Computed Effects of Nanobody Substitutions on Binding to an RNA Polymerase Alpha Subunit Domain

The target was the RNA polymerase alpha subunit C-terminal domain-containing protein from Microvirga.

Target sequence: MHKGLFEDCEGPIRGLRLPLNAWNALDRENITTLAQLVAIADQVERLPGIGVKTALAIRTELDRIALLDARSA

Starting nanobody sequence: QVKLEESGGGLVQAGGSLRLSCAASGRTSYATLLGWFRQTPGKERELVAAIPIYQGTPHYADSVKGRFTISRDNAKSTVYLQMNSLKPEDTAVYYCAAFTLGLGLKYWGPGTQVTVSS

Backbone model:
Amino acid sequence: MHKGLFEDCEGPIRGLRLPLNAWNALDRENITTLAQLVAIADQVERLPGIGVKTALAIRTELDRIALLDARSA
Amino acid sequence: QVKLEESGGGLVQAGGSLRLSCAASGRTSYATLLGWFRQTPGKERELVAAIPIYQGTPHYADSVKGRFTISRDNAKSTVYLQMNSLKPEDTAVYYCAAFTLGLGLKYWGPGTQVTVSS
Repeated sequence: MHKGLFEDCEGPIRGLRLPLNAWNALDRENITTLAQLVAIADQVERLPGIGVKTALAIRTELDRIALLDARSA
Repeated sequence: QVKLEESGGGLVQAGGSLRLSCAASGRTSYATLLGWFRQTPGKERELVAAIPIYQGTPHYADSVKGRFTISRDNAKSTVYLQMNSLKPEDTAVYYCAAFTLGLGLKYWGPGTQVTVSS
């Protein structure tokens, strides 16, 4: 059974799957590209509405797509 | 710009070990993944081992899992590949790589030859 059916979803940055509250916070801060997100990923908790848990989710997802990118190189 | 330089390659007998090093310099803060690739003539370059930078969980190709270990130092400017139980099929040019996910740029070292004799 699929748990947490609406926890992680696609959003404006193609290829990423994040919780809806993460997408909402990134949108409020006009972070709409992968380059913008990577530039602040080390300090993403500094954005309003992003706590420790959401920051971990963002960084974990960035690691996942970095590995996918490397496997397709 | 990121500059990568490998060292530690050479000739070794099957069953032996080698340790590759990769020194990274320049704008390394943009790297989202550091890794090792290898290539034999006439074949595509293949991923051997990688460390994404945020959580740092290593990833390995199935063919080297349990034999090779990727690591980086505390300063995060040097990446290592410890290669144990080497086989003739591990013979290849090994490349250090730094990928910048947000910029789409991929940086490569010049490569170091590893030759495993039977």

All structures and binding changes reported here came from a structure prediction model and its interface score; nothing was measured in the laboratory.

The first mutant carried the substitution Gln55Val in CDR2 (nanobody numbering is sequential along the chain), and it was superior to the starting design by the score. Gln55 had packed against target residues Thr60 and Asp63, while its backbone hydrogen-bonded to Asp63. Val55 kept that backbone bond and packed against Arg59 and Thr60 instead. Nanobody Tyr54 lost its packing on Asp63. Since the glutamine side chain had formed no hydrogen bond of its own, a compact nonpolar group probably suited the site better. This mutant became the current lead.

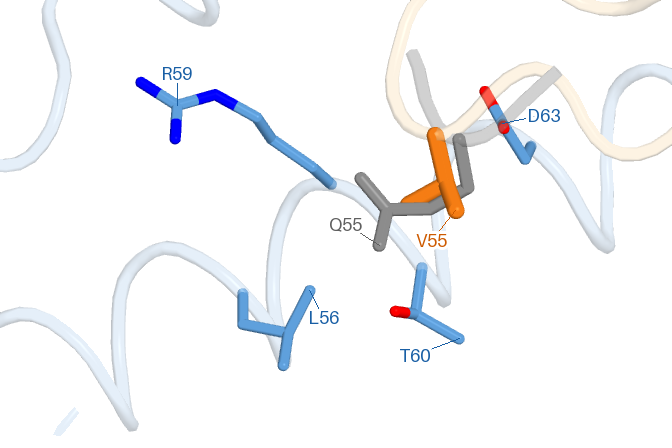
Close-up of Gln55Val with target residues Leu56, Arg59, Thr60 and Asp63; the old side chain is gray, the new one orange and the target's residues blue. Here and below, any dashes link polar atoms that lie close in one sampled model; the discussion ignores those that don't recur across predictions.

In CDR1, the substitution Leu33Gly was made on the current lead, and predicted binding was greatly reduced. Leu33 had packed against Ala66, Leu67 and Ala70, a nonpolar patch on the target's helices. Gly33 held no lasting contact with the target, and nanobody Phe99 also lost its packing on Ala73. Two small gains, Tyr54 against Asp63 and a hydrogen bond from the Lys106 side chain to the backbone of Asp69, did not compensate. The likely reason is the loss of a nonpolar side chain from a nonpolar patch. The lead was unchanged.

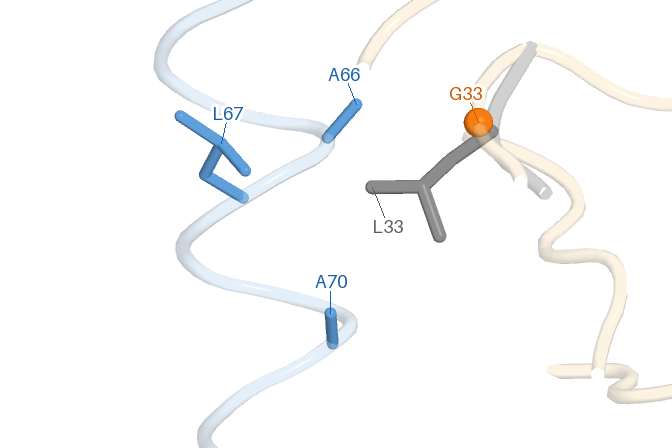
Close-up of Leu33Gly with target residues Ala66, Leu67 and Ala70.

The next mutant combined Gly56Ser and Pro58Leu in CDR2 with Leu101Val in CDR3, and it was far inferior to the current lead by the score. The backbone hydrogen bond from position 56 to target Asp63 disappeared. Residue 58 made no steady contact before or after, and Val101 still packed against Leu34, Ile65 and Ala66, as Leu101 had. Elsewhere, Leu47 lost Arg71 and Pro52 lost Leu67, while Tyr54, Val55 and Phe99 each gained a contact. The lost backbone bond may have contributed, but the three substitutions cannot be separated here. The lead stayed in place.

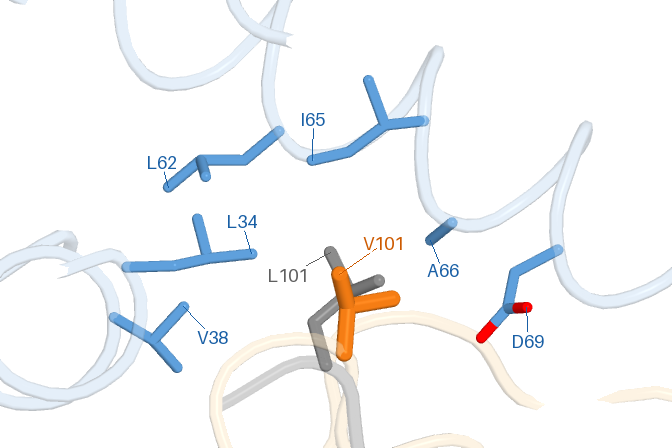
Close-up of Leu101Val with target residues Leu34, Val38, Leu62, Ile65, Ala66 and Asp69.

Gly56Asp was then tested alone, and predicted binding was again greatly reduced relative to the current lead. Gly56 had offered a backbone hydrogen bond to Asp63; Asp56 lost it and made only a marginal contact with the same residue. Tyr54 and Val55 gained packing on Asp63, and Phe99 gained packing on Asp69, but Val55 gave up Arg59. Placing a second negative charge near Asp63 was probably unfavorable. The mutant was not carried forward.

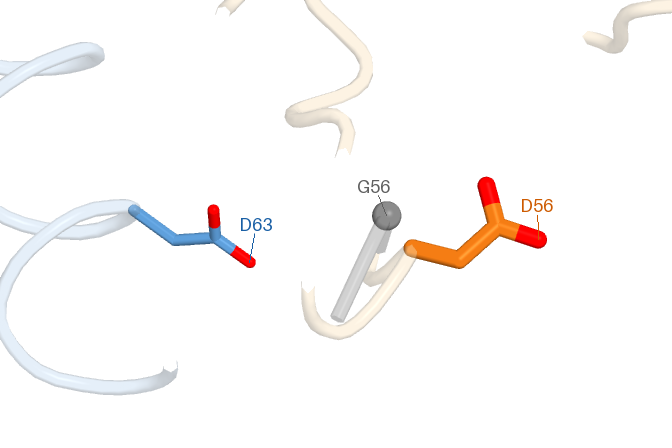
Close-up of Gly56Asp with target residue Asp63.

Leu101Pro, a single substitution in CDR3, was far inferior to the current lead. Leu101 had filled a nonpolar site formed by Leu34, Ile65 and Ala66 of the target. The model could not place Pro101 with confidence, so its contacts cannot be described. Proline restricts the backbone, which may have disturbed the loop, though this remains an inference. The current lead was retained.

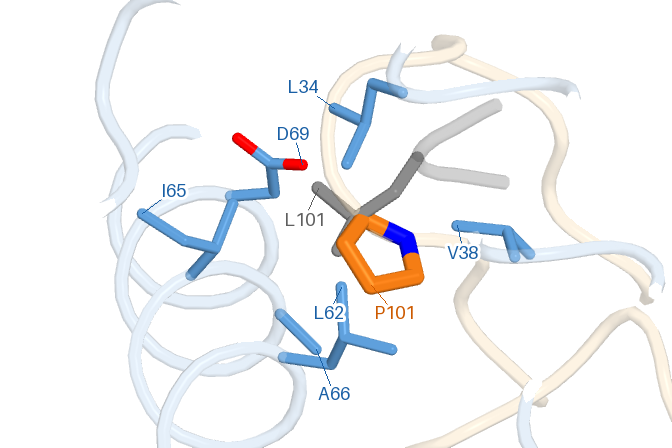
Close-up of Leu101Pro with target residues Leu34, Val38, Leu62, Ile65, Ala66 and Asp69.

Another mutant joined Pro52Ser and Tyr54Lys in CDR2 to Leu101Ala in CDR3; its predicted binding was greatly reduced. Tyr54 had packed against Ala41, Arg59 and Leu62, with a side-chain hydrogen bond to the backbone of Val38 and a backbone bond to Asp63. Lys54 kept only Arg59 and added Asp42. Ser52 exchanged packing on Asp63 and Leu67 for a hydrogen bond to Asp63, and Ala101 still lay among nonpolar residues. The whole nanobody shifted on the target, and Thr32, Leu33 and Phe37 lost contacts. Lysine beside the positively charged Arg59 was plausibly unfavorable, but no single substitution can be held responsible. The lead did not change.

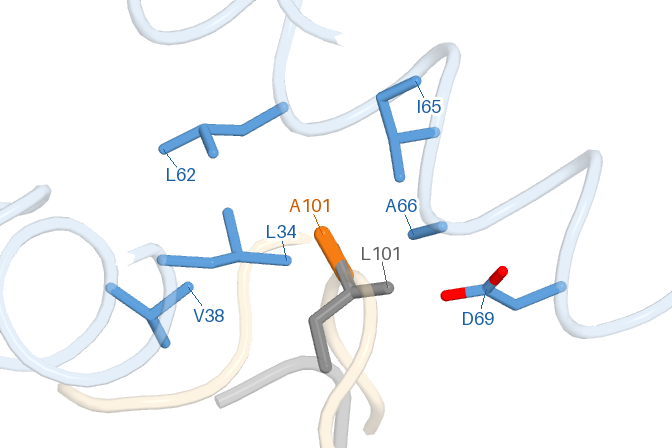
Close-up of Leu101Ala with target residues Leu34, Val38, Leu62, Ile65, Ala66 and Asp69.

With Ile53Lys in CDR2, the mutant was superior to the current lead by the score. Ile53 had made only slight contact with Asp63, whereas Lys53 formed a salt bridge with Asp42, in a loop of the target. Tyr54 also regained packing on Asp63. Opposite charges probably account for the gain, since the isoleucine had done little at this acidic edge. Lys53 was carried forward together with Val55 as the new current lead.

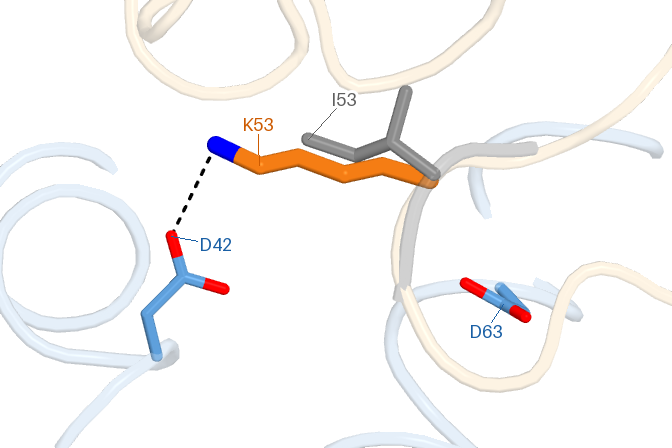
Close-up of Ile53Lys with target residues Asp42 and Asp63.

Leu103Gly, in CDR3, gave a mutant inferior to the current lead. Neither Leu103 nor Gly103 made a steady contact with the target, so any effect must have been indirect. Leu47 lost its packing on Ala70, and Tyr54 exchanged Asp63 for Asp42. Glycine is more flexible than leucine and may have loosened the loop, but the contacts do not establish this. Leu103 was kept.

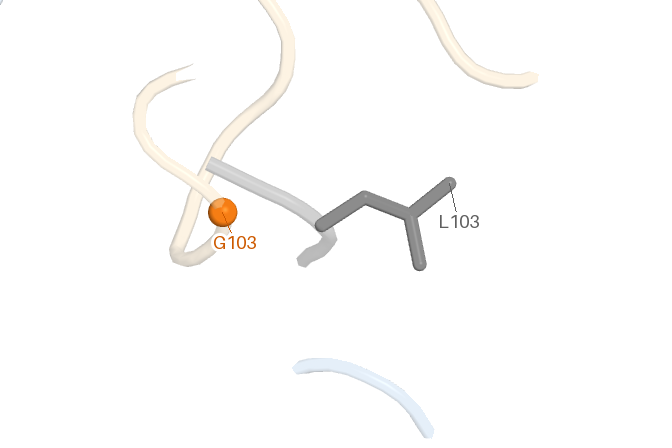
Close-up of Leu103Gly, with no target residue close enough to be drawn.

At the far end of CDR2, His59Tyr also reduced predicted binding relative to the current lead. His59 had packed against Leu67 and Arg71 and hydrogen-bonded to Arg71; Tyr59 kept only the packing on Arg71. Leu47 and Tyr54 each lost a contact, with Ala70 and Leu62 respectively. New hydrogen bonds from the Lys53 backbone to Asp63 and from Tyr54 to Asp42 did not offset this. The larger tyrosine probably fitted less well between Leu67 and Arg71. His59 remained in the lead.

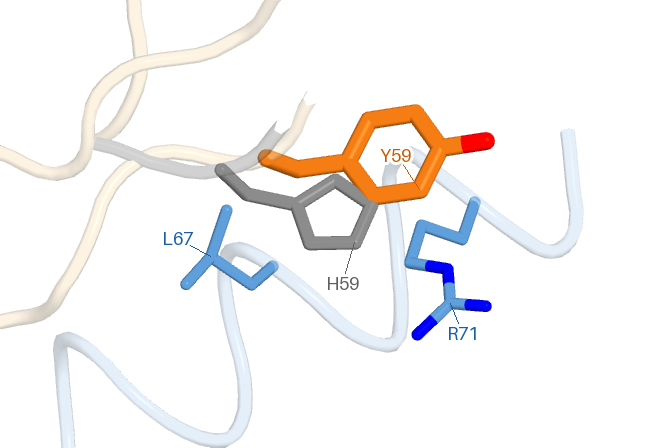
Close-up of His59Tyr with target residues Leu67 and Arg71.

Pro52Ala, again in CDR2, was far inferior to the current lead by the score. This was striking because Ala52 touched the same target residues as Pro52, namely Asp63 and Leu67. Leu47 lost Ala70 and His59 lost Leu67, while Leu101 gained Val38. Proline is more rigid than alanine and may have held the loop in shape, but the contacts alone do not explain so large a drop. The lead stood.

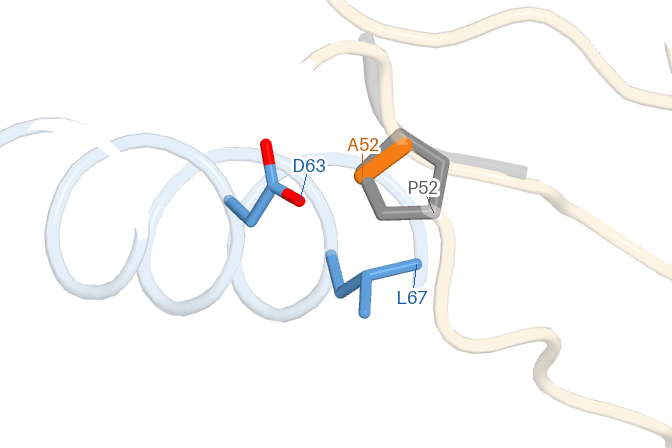
Close-up of Pro52Ala with target residues Asp63 and Leu67.

At the same position, Pro52Asn greatly reduced predicted binding as well. Asn52 could not be placed with confidence, so its contacts cannot be compared with those of Pro52 on Asp63 and Leu67. Exchanging a rigid, nonpolar residue for a flexible, polar one may have unsettled the loop. The current lead was kept.

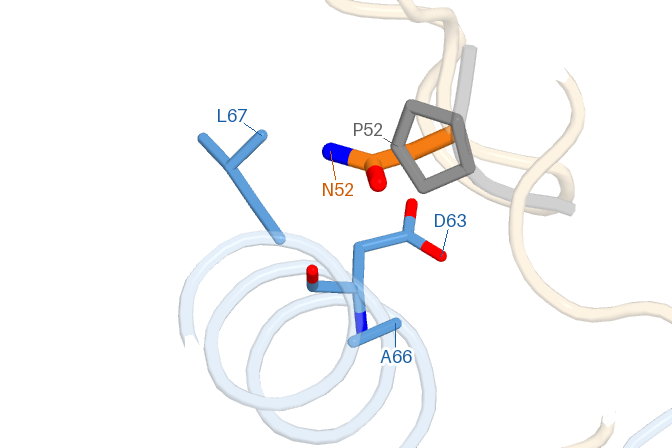
Close-up of Pro52Asn with target residues Asp63, Ala66 and Leu67.

Three CDR1 substitutions, Tyr30Asp, Thr32Asn and Leu34Ile, were made together, and this mutant was superior to the current lead. Residues 30 and 34 of the nanobody made no steady target contact in either version. Thr32 had packed against Val38, while Asn32 made only light contact with Val38 and Ala66. Tyr54 gained a hydrogen bond and packing on Asp42 but lost packing on Asp63, and Pro52 lost Leu67. The new bond may have helped, yet the contacts do not fully explain the gain, nor do they show which substitution mattered. All three entered the new current lead.

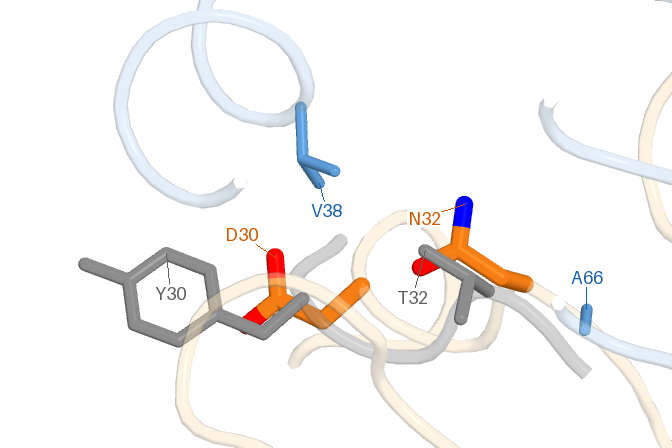
Close-up of Tyr30Asp and Thr32Asn with target residues Val38 and Ala66.

The mutant with Asn32Phe, Lys53Glu and Tyr54Leu was far inferior to this lead. Phe32 actually gained packing, on Val38, Leu62 and Ala66. Glu53 lost the salt bridge with Asp42 and made only slight contact with Asp63. Leu54 kept the packing on Ala41, Asp42, Arg59 and Leu62 and the backbone bond to Asp63, but not the side-chain hydrogen bond to Asp42. A negative charge facing this acidic edge was probably harmful, although the separate contributions are unknown. None of the three was adopted.

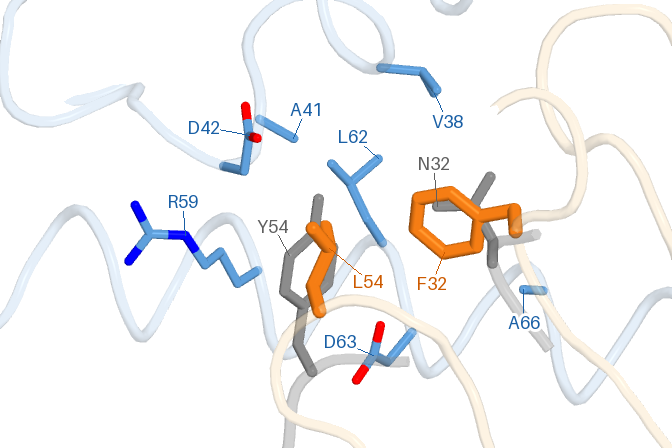
Close-up of Asn32Phe and Tyr54Leu with target residues Val38, Ala41, Asp42, Arg59, Leu62, Asp63 and Ala66.

Val55Phe was combined with Leu101Ser and Gly102Leu in CDR3, and predicted binding was greatly reduced. Leu101 had packed against Leu34, Val38, Leu62, Ile65 and Ala66; Ser101 retained only Val38. Phe55 kept the backbone bond to Asp63 but moved its packing from Thr60 to Leu56 and Arg59, and residue 102 stayed at the margin. Gly56 lost its backbone bond to Asp63, and Lys106 its salt bridge with Asp69. A small polar serine seems poorly matched to that nonpolar site, but the effects cannot be divided. The lead was retained.

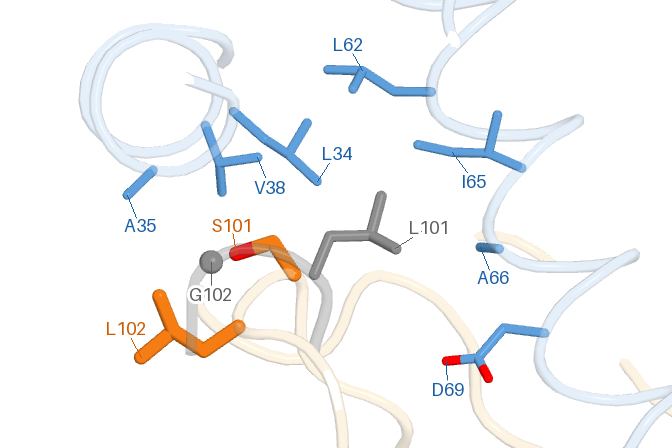
Close-up of Leu101Ser and Gly102Leu with target residues Leu34, Ala35, Val38, Leu62, Ile65, Ala66 and Asp69.

A mutant bearing Tyr54Leu, Val55Pro and Lys106Glu was far inferior to the current lead by the score. Leu54 kept only Asp42 and Arg59, losing both hydrogen bonds. Pro55 packed against Leu56 and lost the backbone bond to Asp63. Glu106 gave up the salt bridge with Asp69 and only grazed Ala73, while Leu33, Leu47 and His59 each lost a contact. Reversing the charge opposite Asp69 was probably one cause among several. The lead was unaffected.

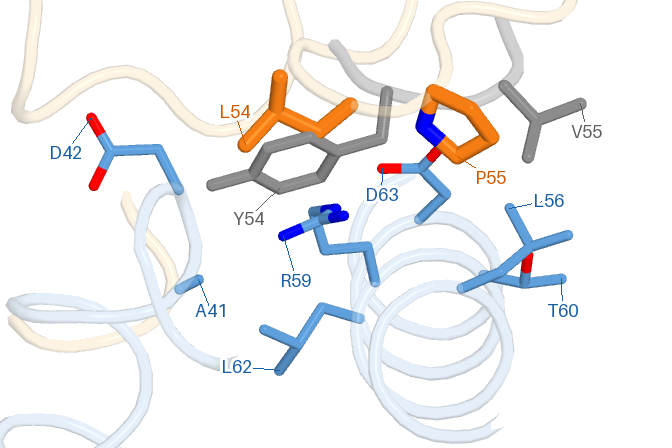
Close-up of Tyr54Leu and Val55Pro with target residues Ala41, Asp42, Leu56, Arg59, Thr60, Leu62 and Asp63.

Phe99Asp, a single CDR3 substitution, greatly reduced predicted binding. Phe99 had packed against Asp69, Ala70 and Ala73; Asp99 lost that packing and sat near Asp69, which carries the same charge. Tyr54, His59 and Leu101 also lost contacts, and new ones at Pro52, Lys53 and Tyr54 did not make up for them. Loss of the aromatic ring and repulsion between the two acids would both fit the result. Phe99 was kept.

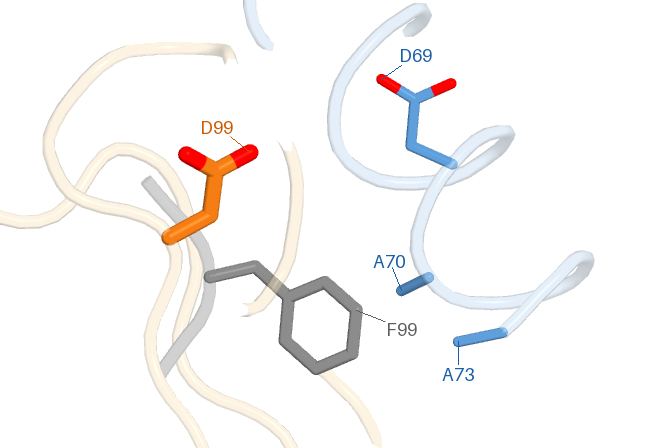
Close-up of Phe99Asp with target residues Asp69, Ala70 and Ala73.

Pro52Asn was examined again, now on the lead containing Lys53 and the CDR1 changes, and the mutant was inferior, though by less than in the earlier background. Asn52 was placed this time and packed against Asp63, just as Pro52 had. Gly56, however, lost its backbone bond to Asp63, and His59 its packing on Arg71, while Tyr54 gained Asp63. An indirect effect on the loop is plausible, since residue 52 kept its own contact.

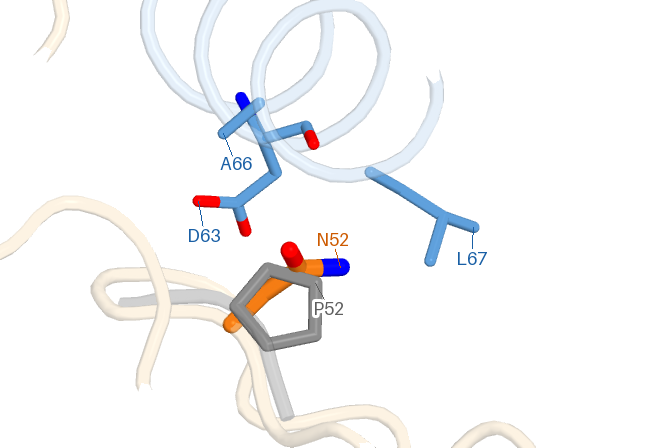
Close-up of Pro52Asn with target residues Asp63, Ala66 and Leu67.

The last lead was therefore the best design overall, carrying Tyr30Asp, Thr32Asn, Leu34Ile, Ile53Lys and Gln55Val. It was far superior to the starting design by the score, and its predicted interface was confident.

Final nanobody sequence: QVKLEESGGGLVQAGGSLRLSCAASGRTSDANLIGWFRQTPGKERELVAAIPKYVGTPHYADSVKGRFTISRDNAKSTVYLQMNSLKPEDTAVYYCAAFTLGLGLKYWGPGTQVTVSS

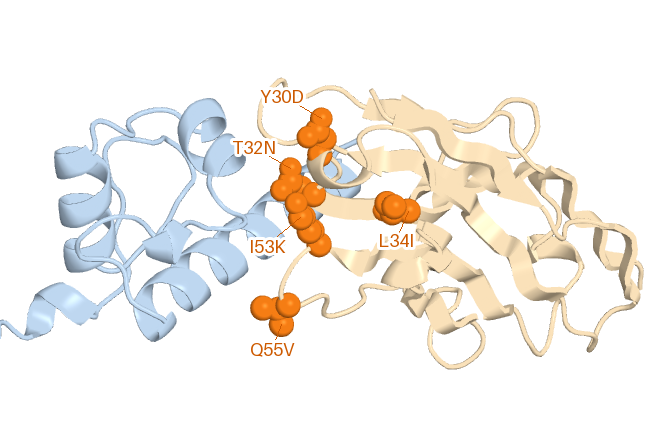
The whole final complex, with the target pale blue, the nanobody pale orange and the side chains that differ from the start shown as orange spheres.

The predictions favor a binder that matches both the nonpolar and the acidic parts of this target. Leu33 and Leu101 supply nonpolar side chains to the helices, around Ala66, Leu67 and Ala70 and around Leu34, Ile65 and Ala66 respectively. Glycine at 33 and proline at 101 were each strongly disfavored alone; valine, alanine and serine at 101 failed only in combinations, so their own effects remain open. Phe99 adds an aromatic ring near Ala70 and Ala73, where aspartate was disfavored.

Positive charge suits the acidic residues: Lys53 pairs with Asp42 and Lys106 with Asp69. The benefit of Lys53 was isolated, whereas glutamate at either position was tested only alongside other changes. Tyr54 joins nonpolar packing to hydrogen bonds near Asp42 and Asp63; its replacements by lysine and leucine all came in losing combinations, so keeping it is prudent rather than proven.

In the rest of CDR2, the predictions favor valine over glutamine at 55, glycine over aspartate at 56 and histidine over tyrosine at 59. Proline at 52 was preferred to alanine and asparagine even where its direct contacts were preserved, and Leu103 mattered without touching the target, so loop residues should not be judged by contacts alone. The CDR1 changes at 30, 32 and 34 are supported only as a set. Above all, the predictions advise against adding acidic side chains beside Asp63 or Asp69, or stripping nonpolar ones from the helical surface.